# Fitting a minibinder to a LytTR family domain from Cohnella

The target's only tryptophan sits on a short helix, among aspartates and aliphatic side chains. That helix, with neighbouring strands and loops, formed the binding site on this LytTR family transcriptional regulator DNA-binding domain-containing protein from Cohnella. Every structure and outcome here was computed, and no affinity was measured.

Target sequence: MELFSIPVIYRESKHDRGVRVLLPLDHLLYLRVIGKCIHFYGIRRKEYTLHATLQDWRILLDGTGFEEVDRGVMVNTSKVRYIYSDLQQIHFGEEAEGVFCPIARVNIPRFQRYYPKVQIRKSGVL

Starting binder, 68 residues: MKEKEKLSDEEYSALERFLAWMLEQLRKFEKGKDRSVKKSFKRIKNIYGDYFPDGLIDILEEFEKELQ

Here is the predicted structure of the unmutated complex.
């Protein structure tokens, strides 16, 4: 999966109209459906959007290493570093400092089965 | 020796690769008899059709004829 980029809308802020950019797939950490849009979350905490449906992106991303981990959330499994099981959060490591996405509780053991190198941790926050 | 507007050359190449991947995925799902492929193609064409240059639009139009 080399040299593959997707055309999406980049906004500096939610009030910005945005510009069309080409997002390299290996810079994409996860995507999430919010309303009628897909939000793409990339490295360096960048956010992109597209007025599109998850059904189409399941087709486009099939075989790329993306997996659906929560309702409306697909994660780039090659970018996953650890999961906080108590928070139900997937974390992406240093390049993505602070970025995380949700994972449904029932999907944590399934995800761990397929990606055994991903560490399961407890945050200690409660 | 500056590159011209990168969007003209590098954008074209990236869009060409995206289009090729997109059509490959739609062909794969059509062979799997996924009933949603035609609808997905129409939505994707609507999102990106005015973004693709004319040479790439011809490719989209050829693929559309292949869908039944």
């Amino acid at each position: 999966m080399e040299l593959f980029s997707i055309p999406v809308i980049y906004r500096e802020s939610k009030h910005d109209r945005g510009v069309r950019v080409l997002l390299p797939l290996d810079h994409l950490l996860y995507l999430r459906v919010i309303g009628k849009c897909i939000h793409f979350y990339g490295i360096r905490r960048k956010e992109y959007t597209l007025h599109a449906t998850l059904q189409d992106w399941r087709i486009l991303l099939d075989g790329t290493g993306f997996e659906e981990v929560d309702r409306g959330v697909m994660v780039n499994t090659s970018k996953v570093r650890y999961i906080y099981s108590d928070l139900q959060q997937i974390h992406f490591g240093e390049e993505a400092e602070g970025v995380f996405c949700p994972i449904a509780r029932v999907n944590i053991p399934r995800f761990q089965r397929y990606y055994p190198k991903v560490q399961i941790r407890k945050s200690g926050v409660l | 020796m500056k590159e011209k507007e990168k969007l003209s050359d590098e954008e074209y190449s990236a869009l060409e690769r995206f289009l090729a991947w997109m059509l490959e995925q739609l062909r794969k799902f059509e062979k799997g008899k996924d009933r949603s492929v035609k609808k997905s193609f129409k939505r994707i064409k609507n999102i990106y059709g005015d973004y693709f240059p004319d040479g790439l639009i011809d490719i989209l139009e050829e693929f559309e004829k292949e869908l039944q």

Each variant was made from, and compared with, the parent sequence, meaning the best design at that point.

## Helix 1 along the target surface

The Q25W+K28H change was predicted to hurt binding badly, and no reliable complex emerged. The binder's Gln25 had hydrogen-bonded to the backbone of target Ile59 and Asp62 while resting against Ile59 and Leu60, and its Lys28 had formed a salt bridge with Asp62. A bulky indole and a mostly neutral histidine probably suited this polar spot poorly, though their effects could not be separated.

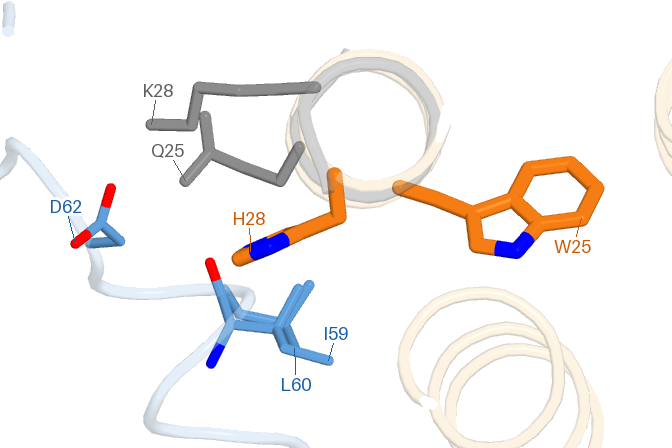
Q25W+K28H laid onto the parent's pose near target Ile59, Leu60 and Asp62, with old side chains gray, new ones orange and target residues blue. The close-ups each come from a single predicted structure, whose polar contacts are dashed; the discussion ignores those that don't recur across predictions.

F29H appeared in the model to leave binding unaffected. Histidine kept the phenylalanine's packing against target Ile59 and Asp62 and added a hydrogen bond to Asp62. Contacts with target Leu22 and Met1 lapsed elsewhere, perhaps cancelling any gain. The edit was not kept.

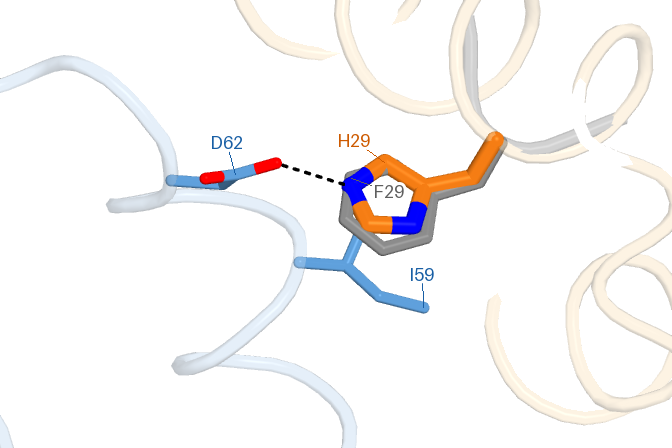
F29H beside target Ile59 and Asp62.

With E11K, the binder was predicted to fall far short of the parent sequence and could not be placed with confidence. Its Glu11 had simply leaned on target Leu22. Lysine could plausibly do the same, so the reversed charge was a likelier cause than lost packing.

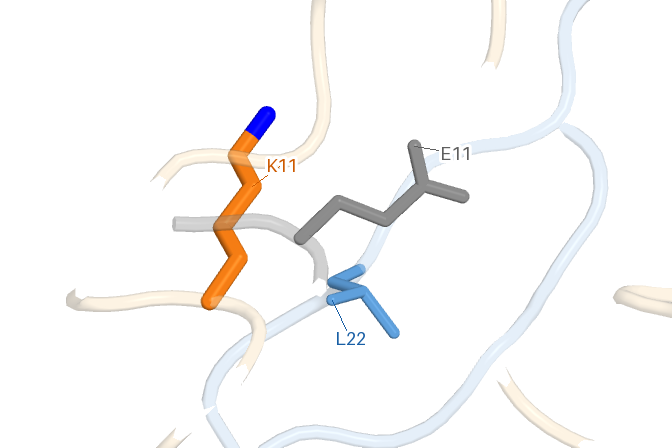
E11K beside target Leu22.

The R17M+F29L variant performed far worse in the prediction, again without a dependable pose. Binder Arg17 had only grazed target Leu3 and Phe4, while Phe29 had covered Ile59 and Asp62. Since histidine was tolerated at 29, a flat ring may matter there, but losing the arginine could also have contributed.

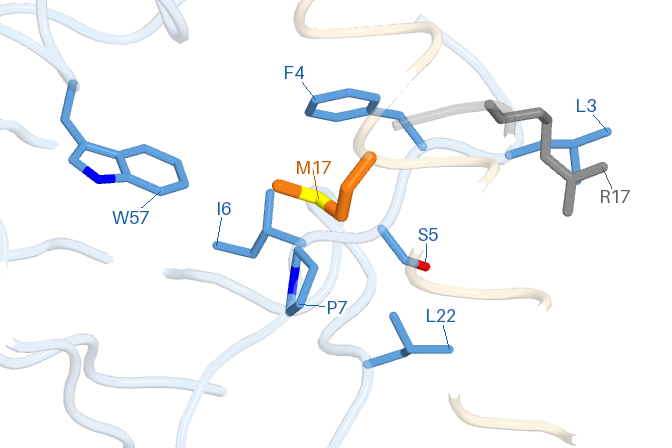
R17M laid onto the parent's pose, near target Leu3, Phe4, Ile6 and Pro7.

The E11A change hurt predicted binding, though less severely than lysine had. Alanine scarcely reached target Leu22, and the salt bridge between binder Asp50 and target Arg20 disappeared. Both edits at position 11 fit a preference for an acidic side chain, although Glu11 had no charged partner on the target to explain it.

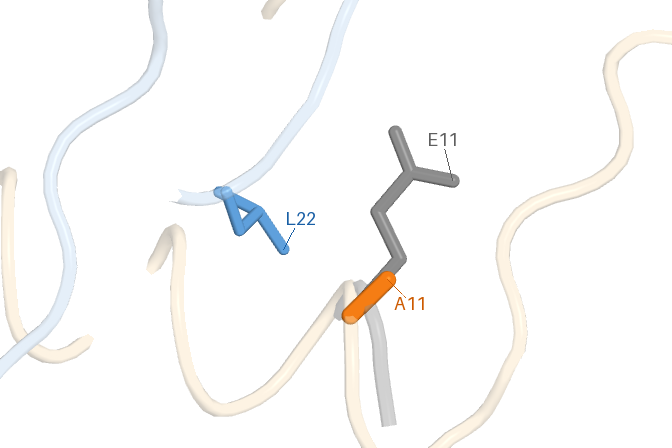
E11A beside target Leu22.

## Helix 2 and its neighbours on helix 1

R43M, when modelled, appeared to impair binding severely. The binder's Arg43 had formed a salt bridge with target Asp56, which methionine could only lie against. Binder Trp21 also shifted, losing its hydrogen bond to the backbone of target Leu60. Leaving the carboxylate beside a greasy side chain with no countercharge was probably the main cost.

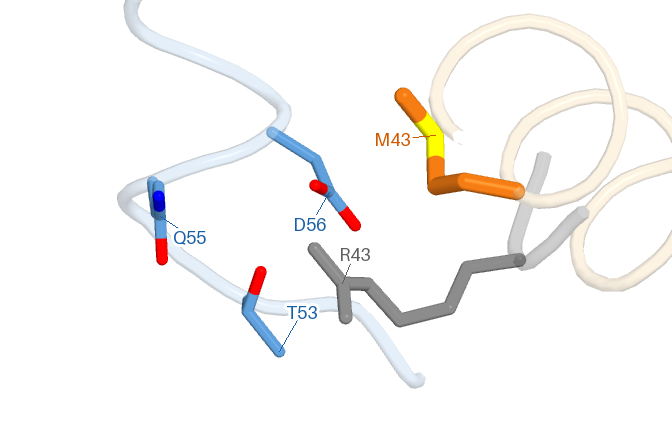
R43M near target Thr53, Gln55 and Asp56.

Carrying R17N+Y48D, the binder was predicted to underperform the parent sequence by a wide margin, and its placement became uncertain. Its Tyr48 had hydrogen-bonded to the backbone of target Pro7 and packed against Pro7 and Leu50. Aspartate would put a short, charged group into that nonpolar patch. This seemed more damaging than replacing the peripheral Arg17, but neither edit was tested alone.

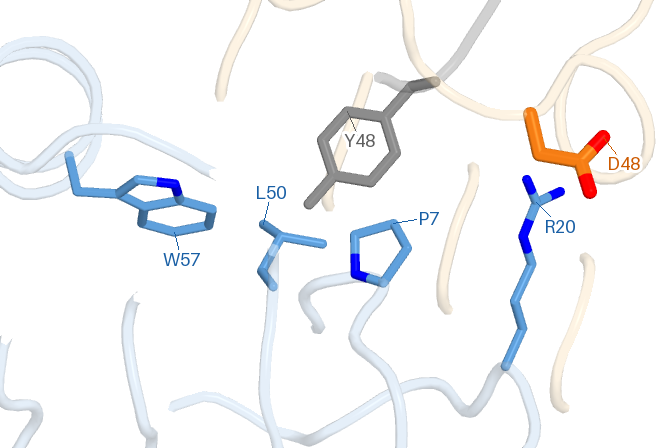
Y48D laid onto the parent's pose, near target Pro7, Arg20, Leu50 and Trp57.

The A14V+Y51R variant also fared far worse computationally, yielding no trustworthy complex. Binder Ala14 had sat against target Leu22, and Tyr51 against Pro7 and Arg20. A branched valine may have crowded the first contact, or the new arginine may have been repelled by the target's own.

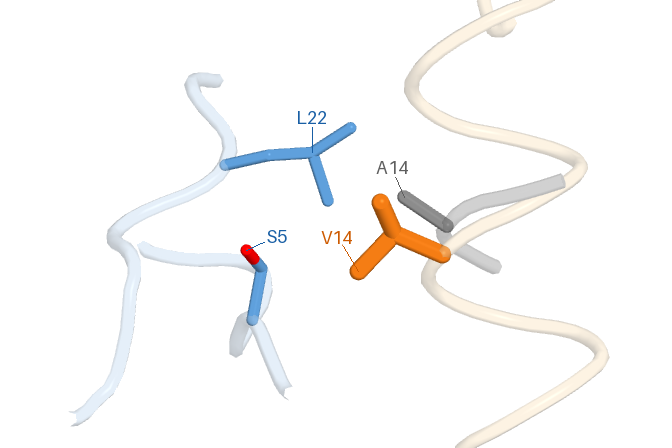
A14V laid onto the parent's pose, near target Ser5 and Leu22.

## The middle of helix 1

The W21I change was neutral for predicted binding and was not retained. The binder's tryptophan had touched target Met1, Phe4 and Thr64 and hydrogen-bonded to the backbone of Leu60. Isoleucine kept only Phe4, against which binder Arg17 now settled too. For all its reach, the indole seemed dispensable.

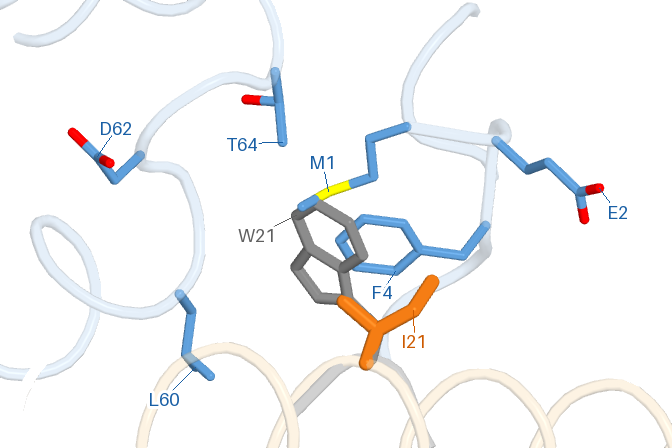
W21I near target Met1, Phe4, Leu60 and Thr64.

L19V appeared to enhance modelled binding, and this variant became the parent sequence. Neither leucine nor valine at binder position 19 touched the target consistently, but the adjacent Phe18 gained contact with target Trp57. The smaller side chain may have let helix 1 seat differently, an indirect effect the contacts could only suggest.

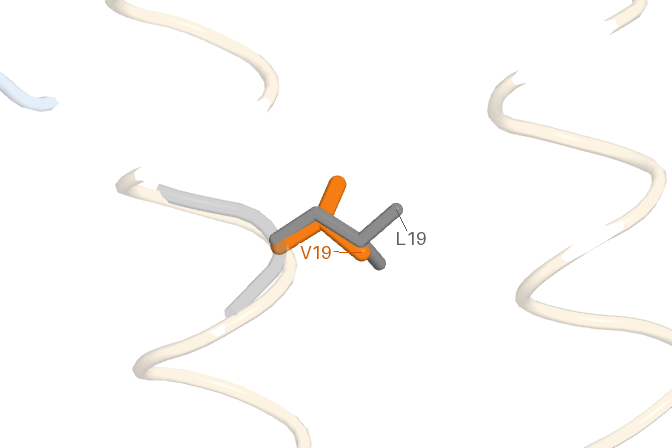
L19V, with no target residue close enough to be drawn.

## The binder's N-terminal loop and helix 2

With K2L+I44L, the binder outperformed the parent sequence in the prediction, and both edits were carried forward alongside L19V. Its Lys2 had made no lasting contact, whereas Leu2 lay along target Arg20, Val21 and Leu22 and formed a backbone-to-backbone hydrogen bond with Arg20. Binder Met1 reached target Val19, and Tyr51 gained packing and a backbone hydrogen bond at target Val8, although binder Leu15 left Leu22.

At binder position 44, leucine met target Asp56 and Leu60 just as isoleucine had. Anchoring the loop on the target's strand was therefore the more visible explanation, but no variant separated the edits.

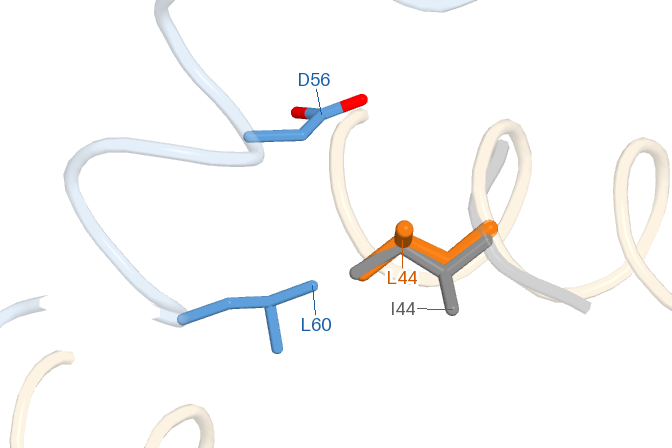
I44L beside target Asp56 and Leu60.

## Helix 1 against the target's N-terminus

The W21V variant was predicted to be on par with the new parent sequence, which stayed in place. Binder Trp21 had by then spread over target Met1, Glu2, Leu3 and Thr64, still bonding to the Leu60 backbone. Valine touched only Met1 and Phe4, while binder Arg17 found the backbone of target Glu2 and Phe18 moved from target Leu3 to Phe4. As with isoleucine, neighbours seemed to compensate for a smaller hydrophobic residue.

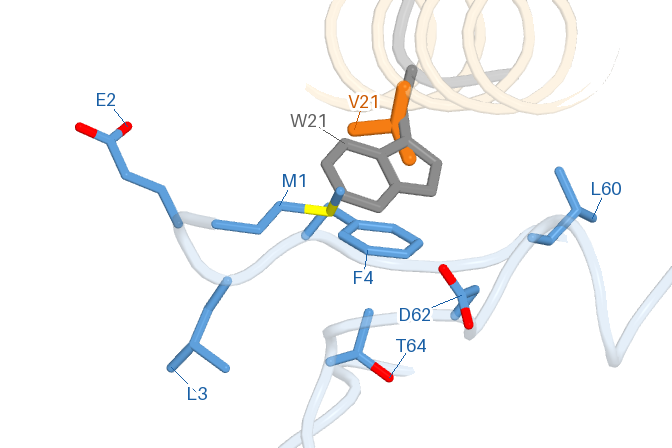
W21V near target Met1, Glu2, Leu3, Phe4 and Leu60.

The R17Y+F18L change hurt predicted binding greatly. Tyrosine kept the arginine's contact with target Phe4. Binder Phe18, however, had nestled among target Leu3, Ile6, Pro7, Trp57 and Leu60, and leucine reached only Phe4 and Pro7. An underfilled hydrophobic pocket was the likeliest reading, though the tyrosine could not be excluded.

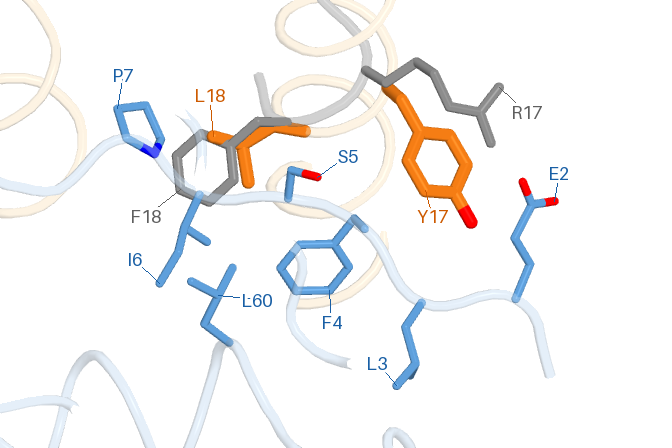
R17Y+F18L near target Leu3, Phe4, Ile6, Pro7 and Leu60.

R17Q alone appeared to leave modelled binding unchanged and was not adopted. Glutamine stayed against target Phe4 and added a hydrogen bond to the backbone of Glu2, while binder Gln25 lost its packing on target Leu60. A positive charge seemed unnecessary at this edge.

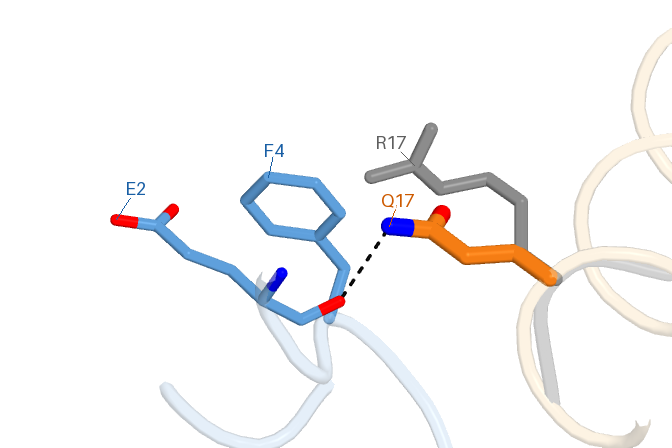
R17Q beside target Glu2 and Phe4.

## The flanks at target Asp62 and Arg20

With K28R, the binder was predicted to perform like the parent sequence, so lysine stayed. Arginine preserved the salt bridge to target Asp62, and binder Gln25 again slipped off target Leu60. Either basic side chain seemed adequate.

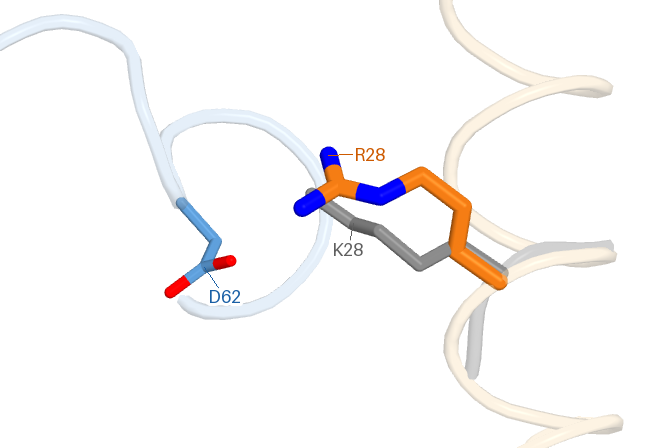
K28R beside target Asp62.

The R17Q+Y51F variant matched the parent sequence in the prediction without replacing it. Binder Gln17 made the same contacts as before. Phe51 gave up the tyrosine's hydrogen bond to the backbone of target Val8, but kept its packing on Pro7, Val8, Ile9 and Arg20 and added Leu50. Because R17Q had been neutral alone, the ring at 51 probably mattered more than its hydroxyl.

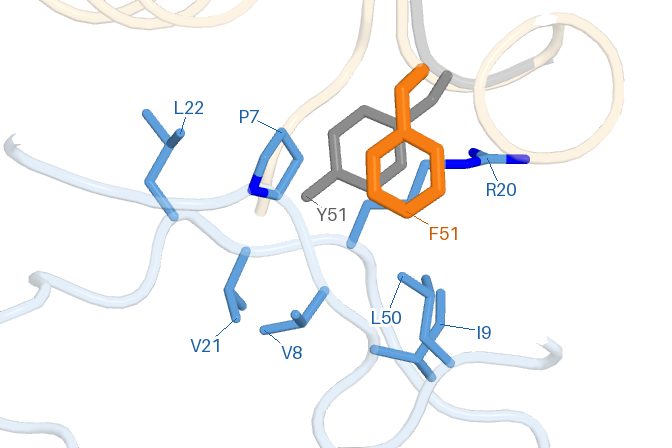
Y51F near target Pro7, Val8, Ile9, Arg20 and Leu50.

## What this target wants

The best design carried K2L+L19V+I44L. It was predicted to bind better than the start, with a confidently modelled interface.

Final sequence: MLEKEKLSDEEYSALERFVAWMLEQLRKFEKGKDRSVKKSFKRLKNIYGDYFPDGLIDILEEFEKELQ

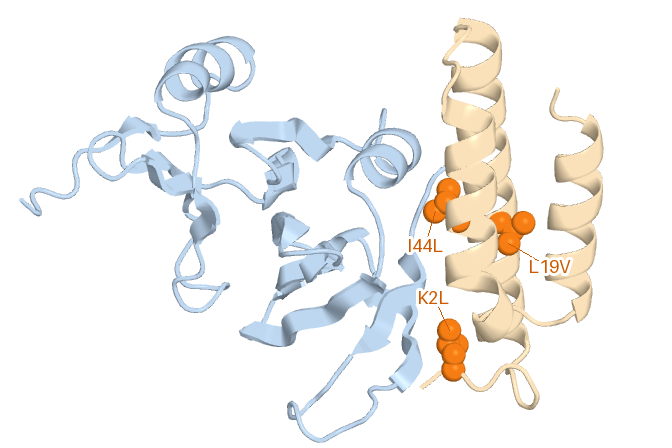
The final complex, with the target pale blue, the binder pale orange and side chains that differ from the start as orange spheres.

The predictions favored a hydrophobic centre with aromatic side chains: binder Phe18 against target Ile6, Pro7, Trp57 and Leu60, Tyr48 on Pro7 and Leu50, and tyrosine or phenylalanine at 51. They also favored valine at binder position 19 and, as a pair, leucines at 2 and 44, with Leu2 lying along the target's strand.

Around that centre, the models preferred binder Arg43 opposite target Asp56, lysine or arginine at 28 opposite Asp62, and glutamate at 11. Binder Gln25, a ring at 29 and a small residue at 14 looked worth keeping, though the evidence against changing them came from paired edits. Position 21 accepted smaller hydrophobic residues, and 17 accepted glutamine.

The predictions argued against leaving the target's aspartates without basic partners and against removing or reversing the charge at 11. More tentatively, they disfavored shrinking Phe18 or putting charged residues in place of the rings at 48 and 51.